How does an antibody grip a surface rich in aspartate and glutamate? Cytidine deaminase from Haloarcula poses that problem: its many carboxylates are comfortable in water, and a binder has to compensate for the water it displaces.

Target sequence: MNDLLETARTAIGDSYAPYSEYRVGAAIETADGAVYTGCNIENANYSNSIHAEELALSKAVQDGHREFARLAVASDKRDGVTPCGMCRQSLAEFCGEDLPVYCDEGDGEVSEYTLGELLPNTITKAHLDV

Starting antibody Fv: VH: EVQLVESGGGLVQPGGSLRLSCAASGFTLNNYPIHWVRQAPGKGLEWVASILAFVDRKYYADSVKGRFTISADTSKNTAYLQMNSLRAEDTAVYYCARYTGAEDKFRAYWGQGTLVTVSS VL: DIQMTQSPSSLSASVGDRVTITCRASQSVRSYFAWYQQKPGKAPKLLIYSGTNLQSGVPSRFSGSRSGTDFTLTISSLQPEDFATYYCQQLYSSPLTFGQGTKVEIK

Every structure and binding outcome here is computed, and none has been measured. Binder residues carry HC (heavy chain) or LC (light chain), while unprefixed residues belong to the target. Numbering is sequential along each chain. Each trial is built on and compared with the working design, the best so far.

## Trial 1: H3 and L3 loops

Q: What does HC Tyr99Phe + HC Thr100Val + HC Gly101Thr + LC Ser93Asn do?

A: It comes out far ahead in the prediction and becomes the working design. The start has no reliable placement on the target. Now HC Val100 rests against Asp32, and LC Asn93 hydrogen-bonds to the Asp3 backbone. HC Thr101 grazes Glu29 and Arg70, while HC Phe99 makes no lasting contact. No single mutation can take the credit.

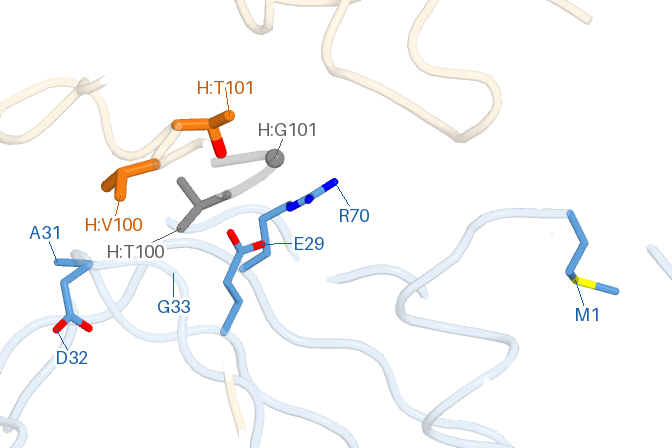
HC Thr100Val + HC Gly101Thr, with old side chains gray, new ones orange, and target residues including Glu29, Asp32 and Arg70 blue. Dashes in these pictures mark polar contacts in a single prediction; the text follows the consensus of the predictions, so the two can differ.

## Trial 2: H2 and L3

Q: How does HC Phe54Thr + LC Ser94Arg fare?

A: The pair comes out behind in the prediction. LC Arg94 trades serine's hydrogen bonds to Asp3 for salt bridges with Asp3 and Glu6. However, HC Thr54 loses the ring's packing against Val35, Tyr36 and Thr37, and HC Tyr59 loses its bond to Glu6. These losses may outweigh the charge pairing.

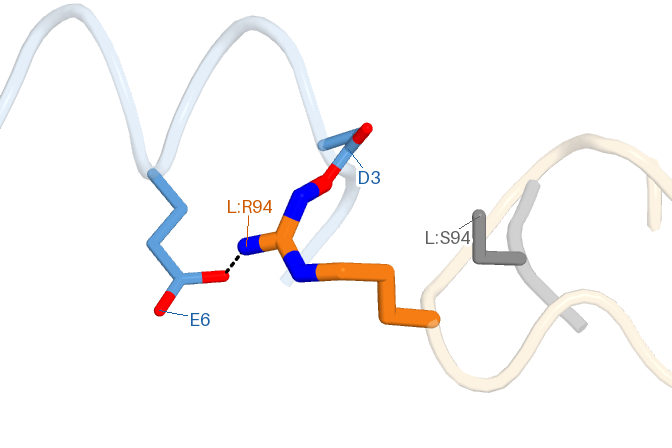
LC Ser94Arg beside Asp3 and Glu6.

## Trial 3: H2 and H3

Q: What about HC Phe54Trp + HC Asp104Arg?

A: In the prediction it falls far behind, with no dependable pose. HC Asp104 sits near the like-charged Glu67, so reversing its charge looks attractive. Tryptophan may be too bulky for the Val35 to Thr37 strand, or arginine may fit poorly; this trial cannot separate the two.

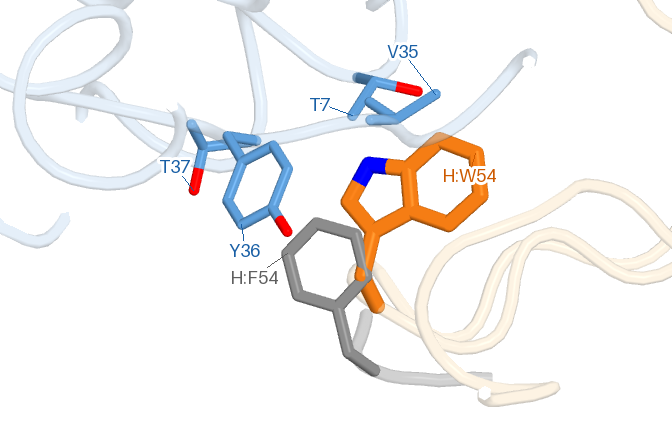
HC Phe54Trp laid onto the earlier pose, near Val35, Tyr36 and Thr37.

## Trial 4: L1 and L3

Q: Where does LC Arg30Val + LC Ser94Leu land?

A: Far behind in the prediction, and its placement becomes uncertain. In the working design, LC Arg30 forms a salt bridge with Glu112 and LC Ser94 hydrogen-bonds to Asp3. Hydrocarbon side chains can do neither, which probably explains the drop.

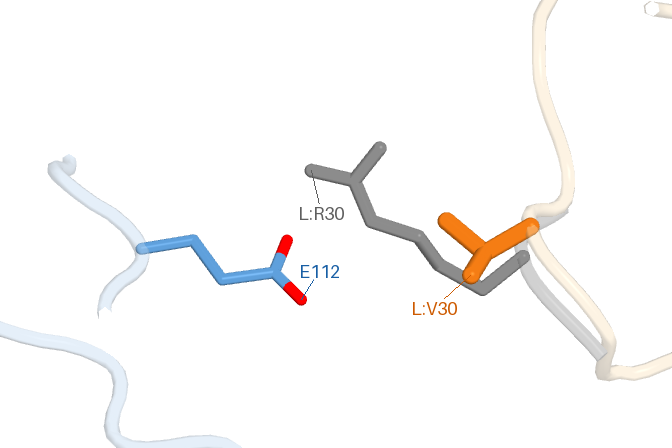
LC Arg30Val overlaid on the earlier pose beside Glu112.

## Trial 5: H1 and H3

Q: What follows from HC Tyr32Phe + HC Arg98Ser?

A: The variant comes out far behind in the prediction and no longer docks convincingly. Both original residues hold the target's Asp32, the tyrosine by hydrogen bonding and the arginine by a salt bridge and a bond to its backbone. Removing the hydroxyl and the charge together likely dismantles an anchor.

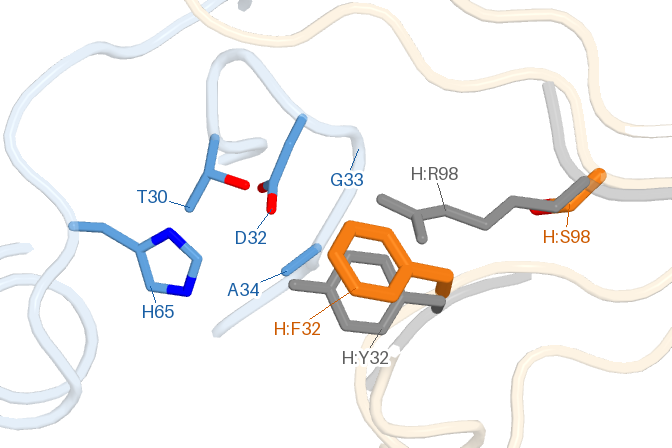
HC Tyr32Phe + HC Arg98Ser on the earlier pose, around Asp32, Gly33 and Ala34.

## Trial 6: H3 and L1

Q: How does HC Ala102Gly + LC Tyr32Phe compare?

A: It comes out ahead in the prediction, and both mutations join the working design. Where HC Ala102 leaned on Ala31, glycine makes a backbone-to-backbone hydrogen bond, perhaps thanks to its flexibility. LC Phe32 extends the old ring's Arg70 contact to Ala69 and Pro100, a plausible home for a nonpolar ring. Nearby, HC Thr101 gains a hydrogen bond to Glu29 and HC Phe106 meets Asp32, although HC Arg98 releases the Asp32 backbone.

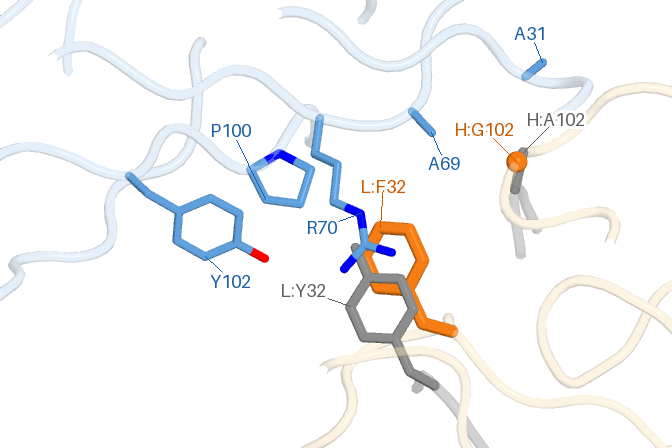
LC Tyr32Phe + HC Ala102Gly with Ala31, Ala69, Arg70 and Pro100.

## Trial 7: H2, H3 and L3

Q: What happens with HC Tyr59Val + HC Arg98Asn + HC Phe106Asn + LC Tyr92Trp?

A: The prediction puts this set behind. LC Trp92 spreads over Arg70, Pro100, Tyr102 and Glu112 but lacks tyrosine's hydrogen bond to Glu112. HC Val59 drops the bond to Glu6, and the asparagines give up the salt bridge and packing at Asp32. Broader packing seems not to repay the lost polar contacts.

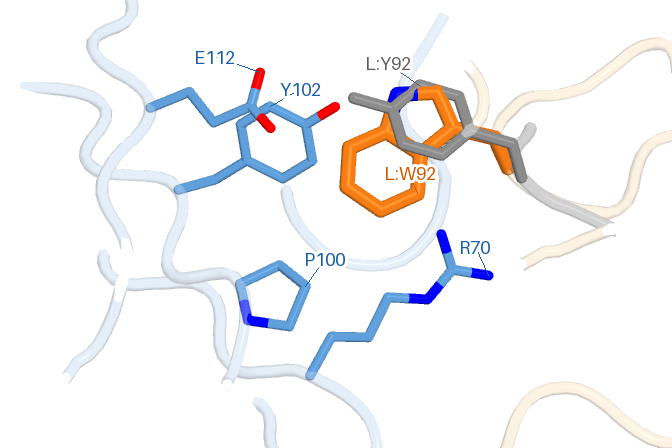
LC Tyr92Trp among Arg70, Pro100, Tyr102 and Glu112.

## Trial 8: H2, H3 and L3 again

Q: And HC Ala53Pro + HC Val100Asp + HC Thr101Lys + LC Tyr92Phe?

A: This comes out far behind in the prediction, without a trustworthy pose. It removes the hydroxyls with which HC Thr101 and LC Tyr92 can bond to Glu29 and Glu112. HC Ala53 and HC Val100 have little or no target contact, but proline could distort the loop and aspartate adds charge near an acidic surface. Any of these may contribute.

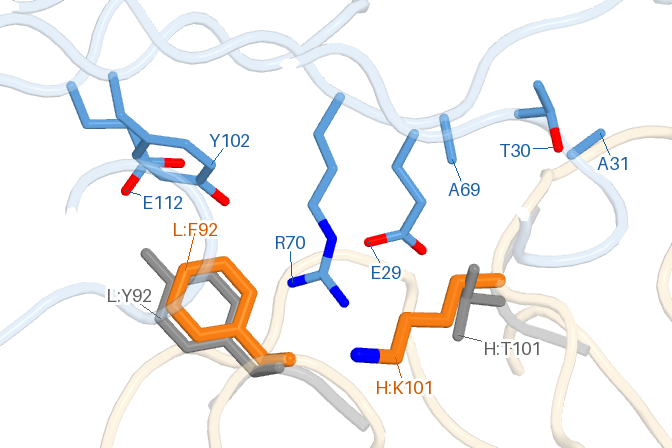
HC Thr101Lys + LC Tyr92Phe placed on the earlier pose, with Glu29, Arg70 and Glu112.

## Trial 9: H1 and H3

Q: How does HC Tyr32Phe + HC Phe99His do?

A: It ends up far behind in the prediction, with no clear placement. HC Phe99 only brushes Asp32 and Gly33, whereas HC Tyr32 hydrogen-bonds to Asp32. As in trial 5, the missing hydroxyl is a suspect, though neither trial isolates it.

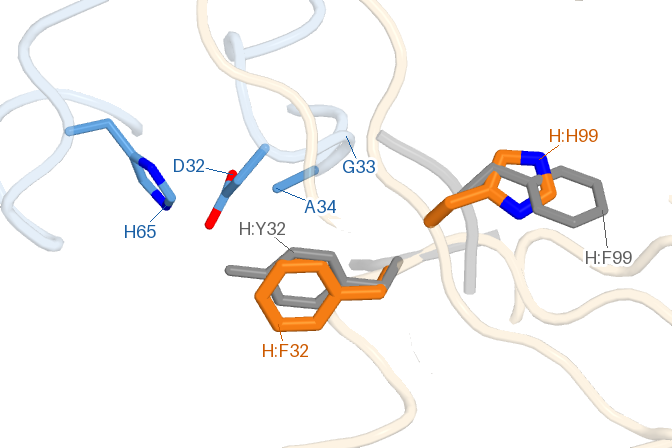
HC Tyr32Phe + HC Phe99His superimposed on the earlier pose near Asp32 and Gly33.

## Trial 10: H1 and L3

Q: What comes of HC Tyr32Leu + LC Ser94Arg?

A: The pair comes out far behind in the prediction, and the pose is unresolved. Leucine lacks both the hydroxyl for Asp32 and the ring that lies along Asp32, Gly33 and Ala34. LC Arg94 replaces a hydrogen-bond partner of Asp3 but still allowed docking in trial 2, so suspicion falls mainly on HC Leu32.

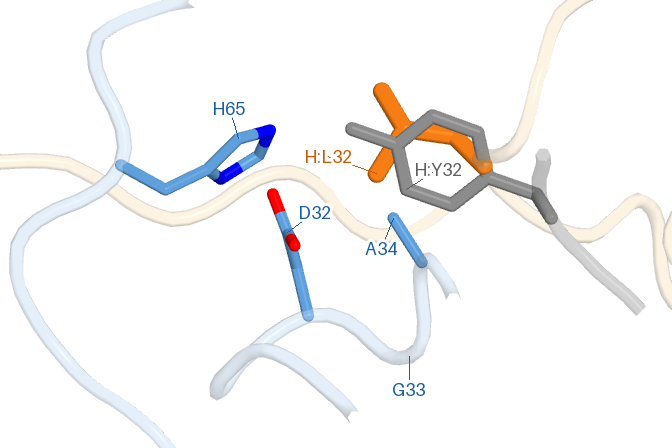
HC Tyr32Leu with Asp32, Gly33 and Ala34.

## Trial 11: L1 and L3

Q: Where does LC Phe32Val + LC Leu91Asp rank?

A: Far behind in the prediction. Neither new residue keeps a stable contact, so the ring's packing against Ala69, Arg70 and Pro100 disappears, as does the bond from the LC Leu91 backbone to Arg70. Valine is probably too short, and aspartate forms no salt bridge with Arg70 despite its opposite charge.

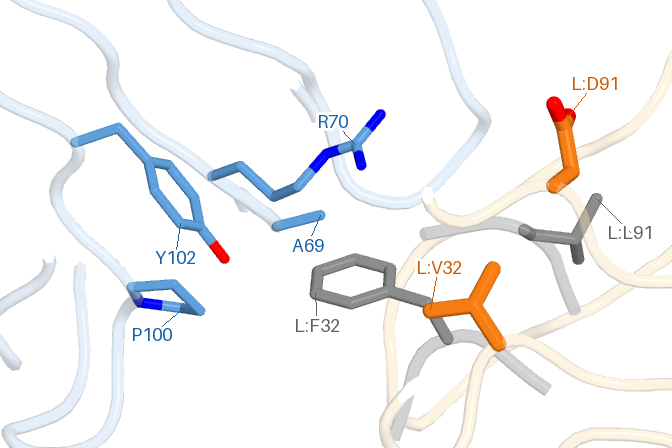
LC Phe32Val + LC Leu91Asp near Ala69, Arg70 and Pro100.

## Trial 12: H2

Q: What does HC Phe54Tyr + HC Tyr59Leu change?

A: It comes out about level in the prediction, and the working design stays. HC Tyr54 keeps the packing from Val35 to Thr37 and adds hydrogen bonds to Thr37 and Lys59. Meanwhile, Glu6 loses its hydrogen bond from HC Tyr59 and its salt bridge with HC Arg57. Gains and losses plausibly cancel.

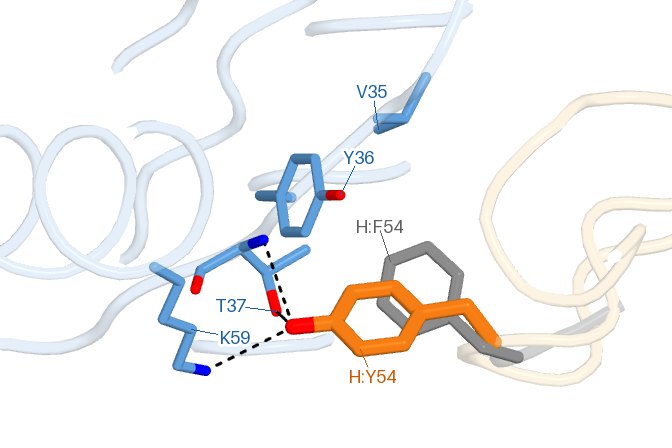
HC Phe54Tyr alongside Val35, Tyr36, Thr37 and Lys59.

## Trial 13: L1 and L3

Q: How about LC Phe32Tyr + LC Tyr92Leu?

A: In the prediction, this comes out far behind. LC Leu92 merely skims Arg70, giving up hydrogen bonds to Arg70 and Glu112 and packing against Tyr102. LC Tyr32 hardly reaches Ala69, Arg70 and Pro100, and LC Leu91 loses its backbone bond to Arg70. Since an earlier working design tolerated LC Tyr32, the lost ring at LC position 92 seems the likelier cause.

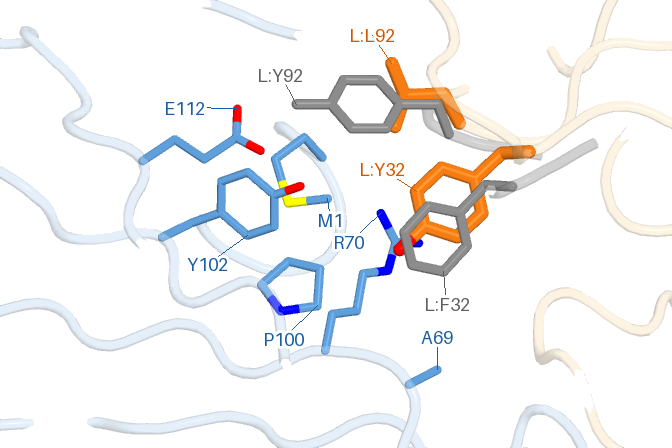
LC Phe32Tyr + LC Tyr92Leu with Arg70, Pro100, Tyr102 and Glu112.

## Trial 14: H1 and H2

Q: How does HC Pro33Tyr + HC Arg57Gln fare?

A: The pair comes out ahead in the prediction and is kept. HC Tyr33 sits against Val35, as proline did. HC Gln57 gives up arginine's Glu6 salt bridge and Thr10 contact, instead nestling against Glu6 and Thr7 and hydrogen-bonding to Thr7 and the Glu6 backbone. A neutral amide may fit this helix better, though either mutation could drive the gain.

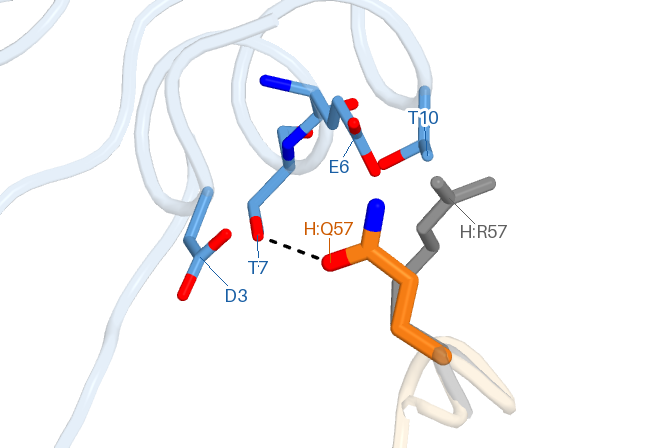
HC Arg57Gln beside Glu6, Thr7 and Thr10.

## What this target wants

The best design overall carries the mutations from trials 1, 6 and 14 and comes out far ahead of the start in the prediction, with a confidently modelled interface.

Final sequence: VH: EVQLVESGGGLVQPGGSLRLSCAASGFTLNNYYIHWVRQAPGKGLEWVASILAFVDQKYYADSVKGRFTISADTSKNTAYLQMNSLRAEDTAVYYCARFVTGEDKFRAYWGQGTLVTVSS VL: DIQMTQSPSSLSASVGDRVTITCRASQSVRSFFAWYQQKPGKAPKLLIYSGTNLQSGVPSRFSGSRSGTDFTLTISSLQPEDFATYYCQQLYNSPLTFGQGTKVEIK

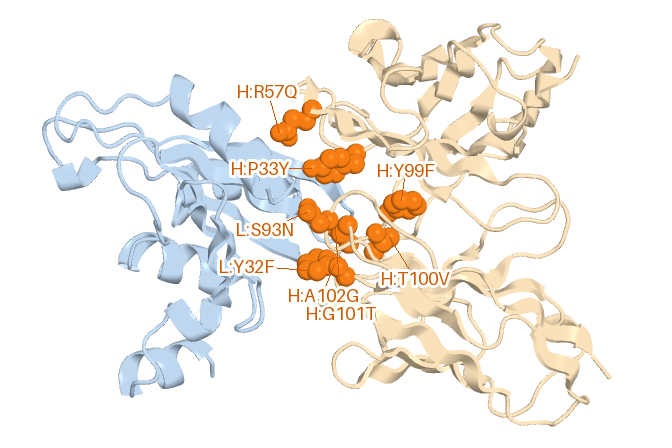
The final complex, with the target pale blue, the binder pale orange and side chains that differ from the start as orange spheres.

The predictions favor well-placed polar partners for the target's carboxylates: HC Tyr32 and HC Arg98 at Asp32, HC Thr101 at Glu29, HC Tyr59 at Glu6, LC Ser94 at Asp3, and LC Arg30 and LC Tyr92 at Glu112.

They also favor phenylalanine or tyrosine at HC position 54 against the Val35 strand, LC Phe32 against Ala69, Arg70 and Pro100, a flexible HC Gly102 beside Ala31, and an amide at HC position 57 by the helix. Because mutations came in groups, each preference is an inference.

The predictions argue against stripping hydroxyls from carboxylate partners, shrinking the contacting rings, or counting on positive charge alone: every variant that introduces arginine or lysine comes out behind, despite the acidic surface.